Side-chain replacements in a minibinder against a DNA-binding protein

The surface that the binder covered on its target, a DNA-binding protein, centred on a helix with exposed nonpolar side chains, bordered by charged residues, a loop and the end of another helix.

The target sequence was: MSGRRTAWNRASTNETGTGTAISDAAAAARQVEATRLLLGRGASELPQRPWLHEQQPPSAGDLIQHLLWRANGSGASVDASDVQAGLTLISAAREEMNGLETALLFLARAEGLTWPQISQSLGLRSAQAAQQRFDRLSGRPEAD

The starting minibinder, 64 residues long, was: MVDIKKVEEFLEKHRGINSPVMRKLYQLLKIYQYAEKKGLNPNKEEMDEILKKAFEEAKRYLEQ

Folding the sequences together gives this model.
């Protein structure tokens, strides 16, 4: 018979059930392998983007887009391995967009845009919200 | 103050590494240099701090 079946179990067991897992080498290796697979399935023929340096591979976003373009009947057929590779790259694509937002906000500050101007452009409710977002993306501690 | 020469040397030494952390550092360095060339510095202390943190993050990434 359970005497405590609700949230109070956390206090007595001191559970660690909600922490964010630390990204590890296995996740990075899966992303590299997914990239390699999709490049071998035709993505290596994508045009070079002029902003890529050092012959970098296509972005994760471009790899996913190319995969979906193939699935619409426009290129080589897709299989389950292709789809699993695309799903593996979703987190990388999110990281890429976060990096672009960070760089764009950095440029906005360099150009002298104020937090109210940035907030308006981002569609946020306040200048404070814009500053907090930039602090989070850039790793700065939030002011109290 | 962030040492721009050291950031440049670090990026050149590791130019073959393809990671979001290294891409971010490269992008921030180019924006920083753009702002210096145009005399845009109303938030220079903020920009120095952010570039320095990105540089430290990239160094930690390579030393795991």
């Amino acid at each position: 018979m359970s005497g405590r079946r609700t949230a109070w179990n956390r206090a007595s067991t001191n559970e660690t059930g909600t922490g964010t897992a630390i990204s590890d080498a296995a996740a990075a290796a899966r992303q590299v392998e997914a990239t390699r697979l999709l490049l071998g399935r035709g993505a290596s023929e994508l045009p070079q983007r002029p902003w890529l340096h050092e012959q970098q591979p296509p972005s994760a976003g471009d790899l996913i887009q190319h995969l979906l373009w193939r699935a619409n009947g426009s290129g080589a057929s897709v299989d389950a391995s292709d789809v699993q590779a695309g799903l593996t790259l979703i987190s990388a694509a999110r990281e890429e967009m976060n990096g672009l937002e960070t760089a764009l906000l950095f440029l906005a500050r360099a150009e002298g845009l104020t937090w109210p101007q940035i907030s308006q452009s981002l569609g946020l409710r306040s200048a404070q919200a814009a500053q907090q977002r930039f602090d989070r993306l850039s790793g700065r501690p939030e002011a109290d | 103050m962030v040492d721009i020469k050291k950031v440049e040397e670090f990026l050149e030494k590791h130019r073959g590494i393809n990671s979001p952390v290294m891409r971010k550092l490269y992008q921030l360095l180019k924006i920083y240099q753009y702002a210096e060339k145009k005399g845009l510095n109303p938030n220079k202390e903020e920009m120095d701090e952010i570039l320095k943190k990105a540089f430290e993050e990239a160094k930690r990434y390579l030393e795991q």

All structures and effects on binding described here came from computation, and none was measured experimentally.

In the starting model, the binder's second helix laid Q27, L28, I31, Y32 and Y34 across the patch formed by target A103, F106 and L107. Its third helix reached target F106, A110, R109 and R140. Each mutant was made from, and compared with, the best design so far, called the template.

The replacement Y26R left the modelled interaction essentially unchanged. The tyrosine, in the second helix, had rested against target H53, whereas arginine found no stable partner. Elsewhere, binder K38 gained a salt bridge to target E111, while other contacts lapsed, including the salt bridge from binder R15 to target E54. The starting design remained the template.

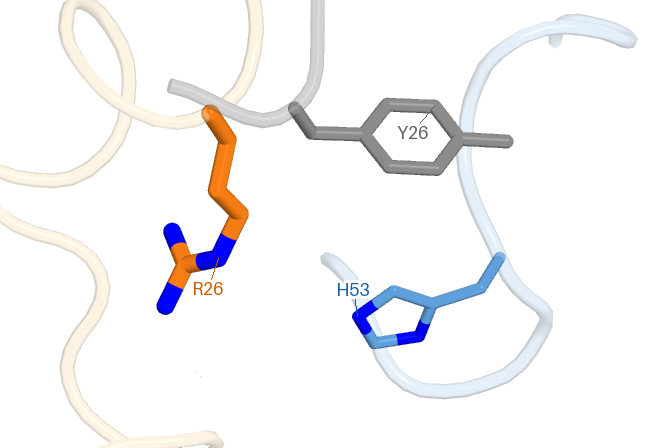
Y26R beside target H53, with the old side chain in gray, the new one in orange and the target in blue. These views use one predicted model apiece and draw its polar contacts as dashes; the description keeps to bonds found in a majority of the models.

With K53I, the modelled interaction became stronger. Lysine in the third helix had only grazed target S138 to P141, while isoleucine settled against G139 and R140. A nonpolar side chain probably suited this spot because it could cover the backbone and the aliphatic part of the arginine without bringing like charges together. This mutant became the template.

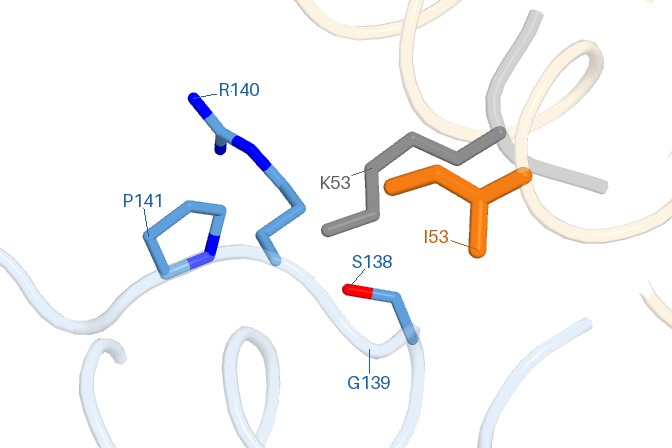
K53I with target S138, G139, R140 and P141.

Y26W made little difference to the modelled interaction. Tryptophan kept the packing against target H53 and added a hydrogen bond to it, but the binder shifted, and its R15, P20 and R23 lost contacts with target H53, E96 and P57, respectively. Gain and losses may have cancelled, and the template was kept.

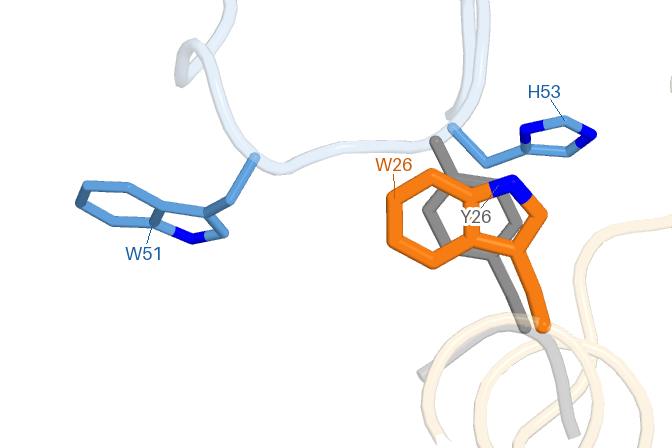
Y26W with target W51 and H53.

M47F weakened the modelled interaction and was discarded. Methionine in the third helix had lain against target F106 and A110, and phenylalanine reached R109 as well. However, that arginine lost its hydrogen bonds to binder N43 and its salt bridge to binder E46. The rigid, bulky ring appeared to disturb a polar network worth more than the added packing.

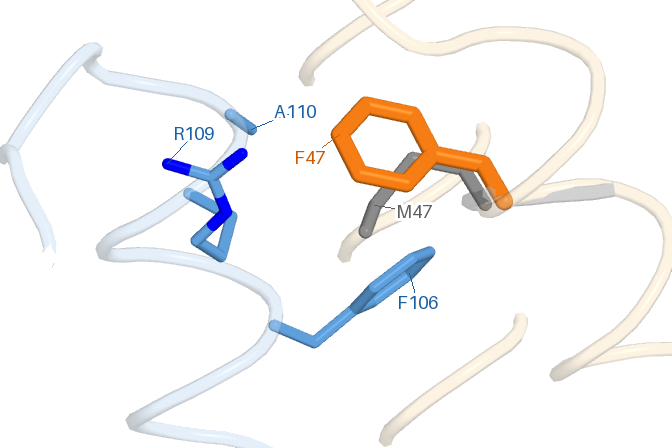
M47F among target F106, R109 and A110.

Together, E46L and E49I gave a weaker modelled interaction, so neither was retained. In the template's third helix, E46 formed salt bridges with target R109 and R140, and E49 with R140. Nonpolar side chains could not supply that charge pairing, a likely cause of the decline. The mutant could not be placed reliably on the target, leaving its new contacts unknown.

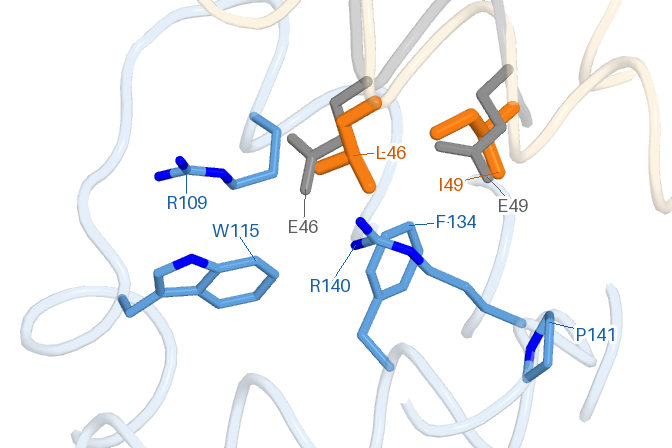
E46L and E49I with target R109, W115, F134, R140 and P141.

In the mutant carrying K24G and A35R, the modelled interaction was far weaker. Both positions lay in the second helix, where K24 had contacted target G99 and T102, and A35 had just reached A110. Glycine may have removed packing and loosened the helix, and arginine may have crowded the interface. No dependable binding arrangement emerged to distinguish these possibilities, and the template stood.

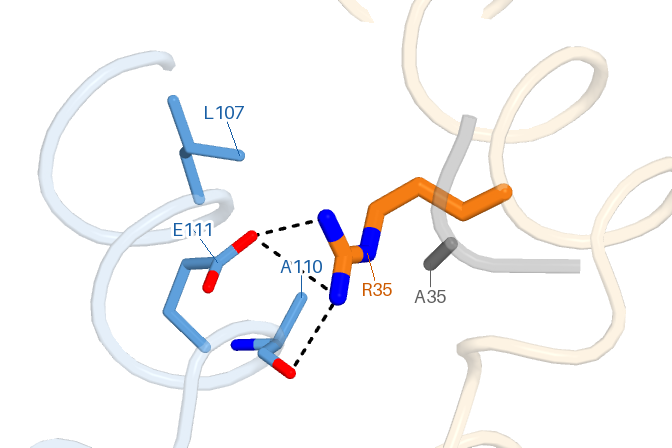
A35R near target L107, A110 and E111.

Combining Y32H with I53T weakened the modelled interaction, and the pair was dropped. Binder Y32 had leaned on target F106, and I53 on G139 and R140. Smaller, more polar side chains plausibly covered these surfaces less well, although the mutant's placement was uncertain and neither replacement was tested alone.

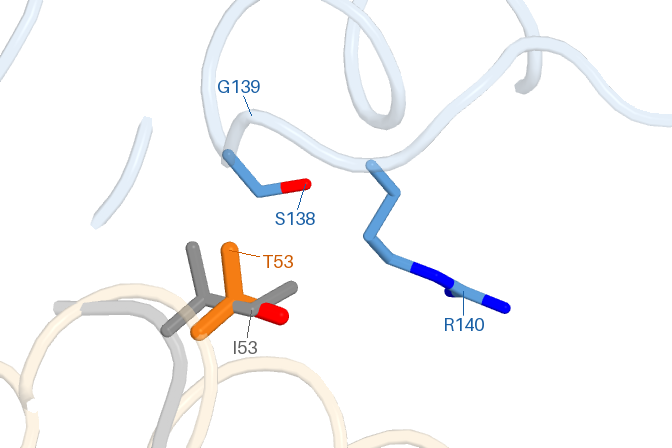
I53T with target S138, G139 and R140.

After K30R, the modelled interaction stayed about the same. Neither lysine nor arginine at this second-helix position held a lasting contact with the target, and the charge was conserved. The template kept its lysine.

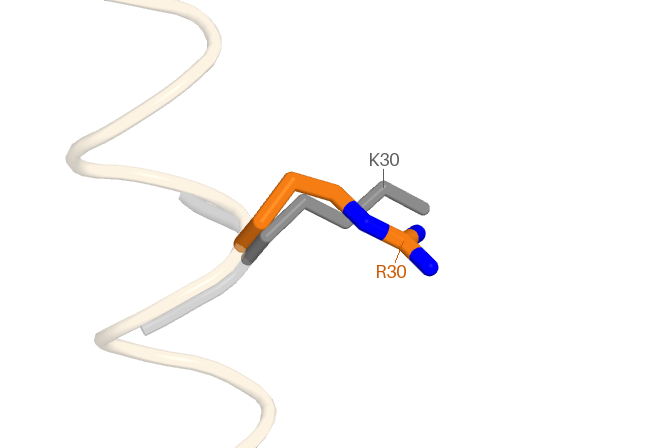
K30R, with no target residue near enough to be drawn.

P42G had no appreciable effect on the modelled interaction and was not adopted. Proline, in the loop between the second and third helices, had only skimmed target R109, A110 and G112. Glycine gave up that marginal contact, while nearby binder L40 came to rest on target E111.

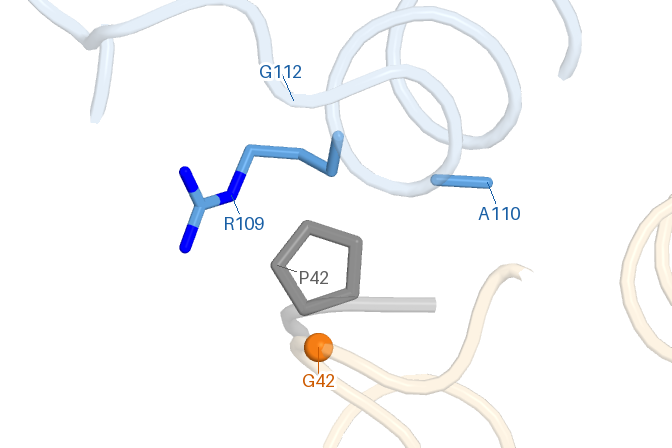
P42G near target R109, A110 and G112.

The double replacement Y34N and Y61T left the modelled interaction much as it was, and the template unaltered. Position 61, in the third helix, had no persistent target contact before or after. Asparagine at 34 lost the tyrosine's packing on target L107 and its hydrogen bond to E111. The contacts did not explain why this cost so little.

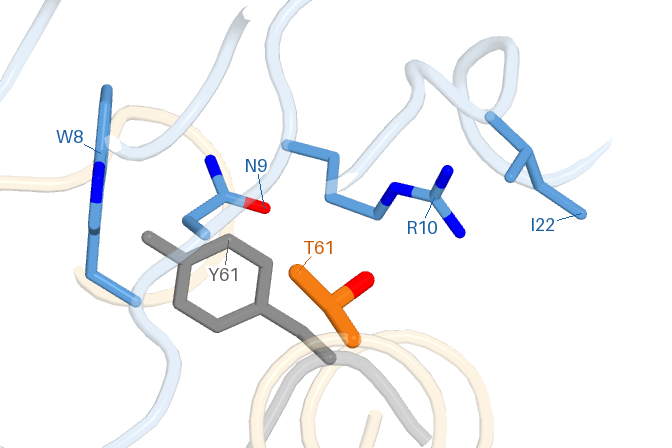
Y61T with target W8, N9, R10 and I22.

M47L strengthened the modelled interaction and was carried forward. Leucine lay against target F106 and A110, as methionine had, and binder P42 now pressed on target G112. Leucine may have filled the same nonpolar site with less flexibility than methionine, while sparing the bonds to target R109 that were lost with phenylalanine.

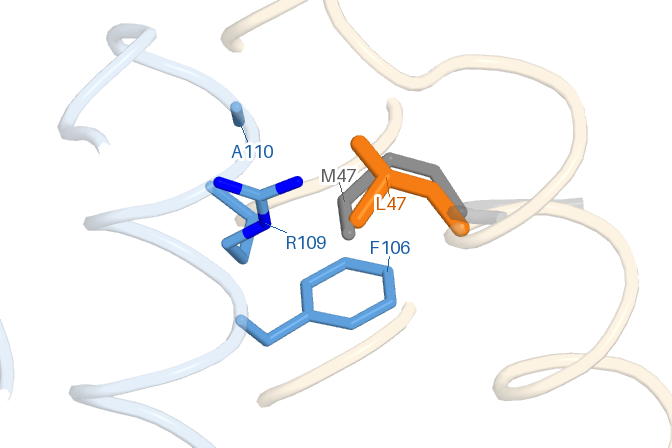
M47L among target F106, R109 and A110.

When R15K and P42A were introduced together, the modelled interaction grew stronger. In its loop, lysine preserved the arginine's packing on target H53 and salt bridge to E54, and a backbone hydrogen bond to Q56 appeared. Alanine at 42 touched target G112 more lightly than proline had, while binder L40 and E46 gained packing on target A110 and R109, respectively. Binder R23 also acquired a hydrogen bond to target Q56. Credit could not be divided between the replacements, and both entered the template.

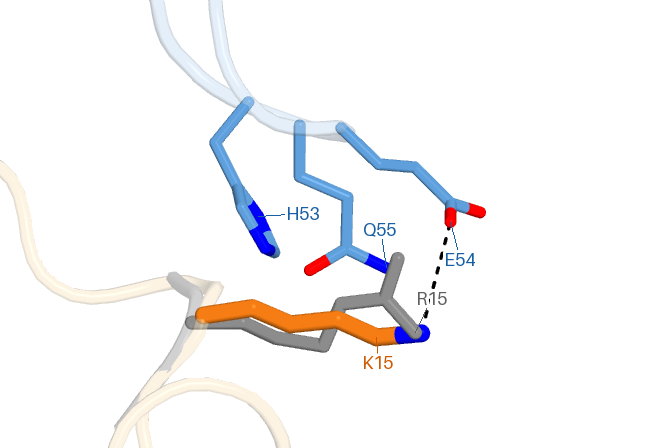
R15K with target H53, E54 and Q55.

With I53L, the modelled interaction held roughly level. Leucine stayed against target R140 but no longer covered G139, and binder R23 lost its hydrogen bond to target Q56. A sizeable aliphatic group beside R140 thus seemed to matter more than its exact branching. Isoleucine was retained.

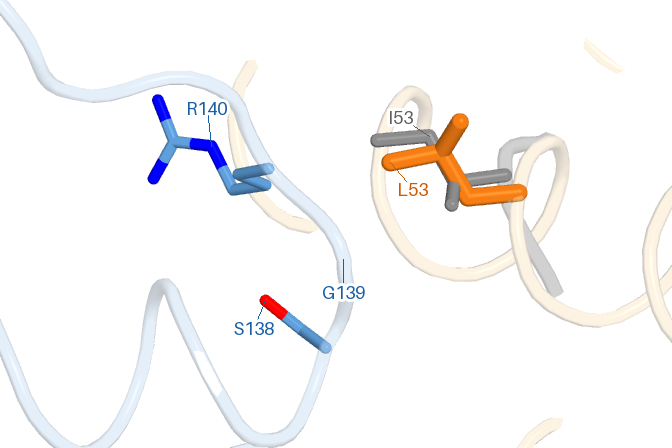
I53L with target S138, G139 and R140.

N18P paired with K52Q produced no clear change in the modelled interaction. Proline in the binder's loop met target P57 just as asparagine had, and position 52 in the third helix lacked a stable partner in either form. New packing by binder K15 on target Q55, and by binder P20 on target A92 and E96, brought no evident benefit. Neither replacement was kept.

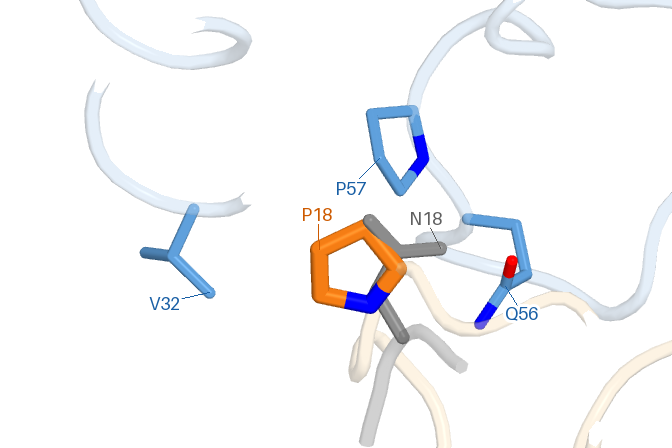
N18P with target V32, Q56 and P57.

The mutant bearing K30R and A42K showed a weaker modelled interaction and was set aside. Position 30 still had no lasting target contact, lysine at 42 pressed on target G112, and binder R23 lost its hydrogen bond to target Q56. Because K30R alone had been neutral in an earlier template, A42K was the likelier cause, perhaps through placing a long, positive side chain near target R109.

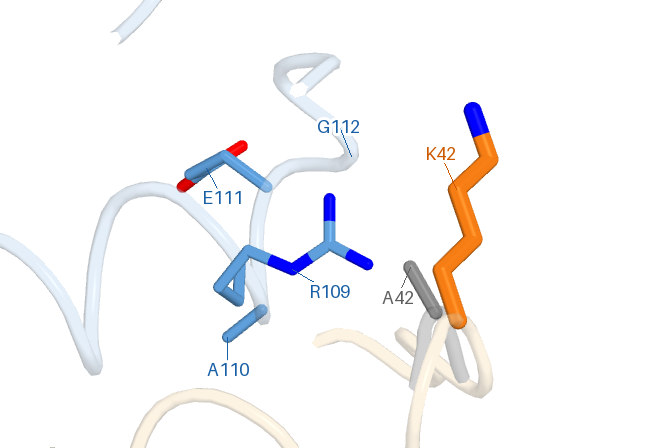
A42K with target R109, A110, E111 and G112.

Y26W combined with E49D made the modelled interaction stronger, and this mutant became the template. Tryptophan here lost the tyrosine's contact with target H53. Aspartate kept the salt bridge to target R140 but ceased to pack against it, a role taken up by binder E46. Binder I17 and R23 lost hydrogen bonds to the target loop at Q56 and P57. The earlier neutrality of Y26W hinted at a contribution from the shorter acid, but that template had been different, and the contacts offered no clear account of the gain.

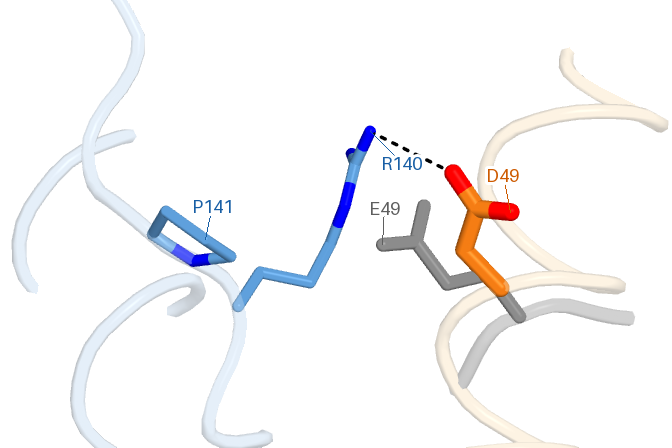
E49D beside target R140 and P141.

The best design overall carried R15K, Y26W, P42A, M47L, E49D and K53I, and its modelled interaction was far stronger than that of the starting binder.

Its sequence was: MVDIKKVEEFLEKHKGINSPVMRKLWQLLKIYQYAEKKGLNANKEELDDILKIAFEEAKRYLEQ

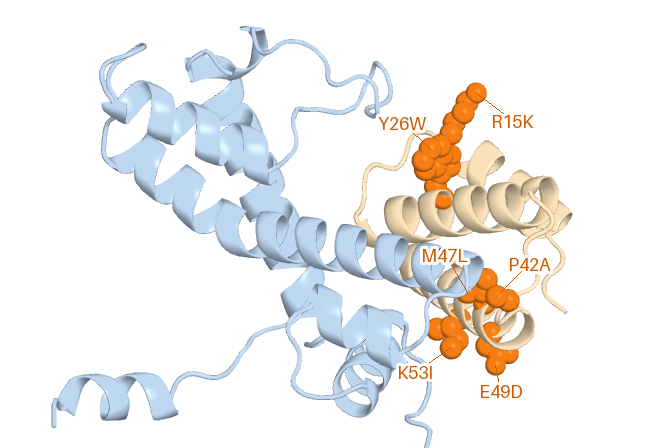
The whole final complex, with the target in pale blue, the binder in pale orange and the side chains that differ from the start as orange spheres.

For this target, the predictions favored a nonpolar centre flanked by polar partners for the arginines. Binder L28, I31, Y32, L47 and I50 carried that centre, surrounding target F106 and extending to A103, L107, A110 and F134. The clearest preferences, each isolated by a single replacement, were for leucine over methionine or phenylalanine at binder position 47, and for isoleucine over lysine at 53, where leucine served about equally. At the rim, the favored designs kept binder N43 hydrogen-bonded to target R109, with acidic side chains at 46 and 49 facing target R109 and R140. Binder positions 18, 26, 30 and 34 tolerated the changes tried, and 42 accepted proline, glycine or alanine.

The predictions argued against an aromatic ring at binder position 47. On the less direct evidence of paired replacements, they also disfavored removing both acids at 46 and 49, placing lysine at 42, putting smaller polar residues at 32 and 53, and above all combining glycine at 24 with arginine at 35.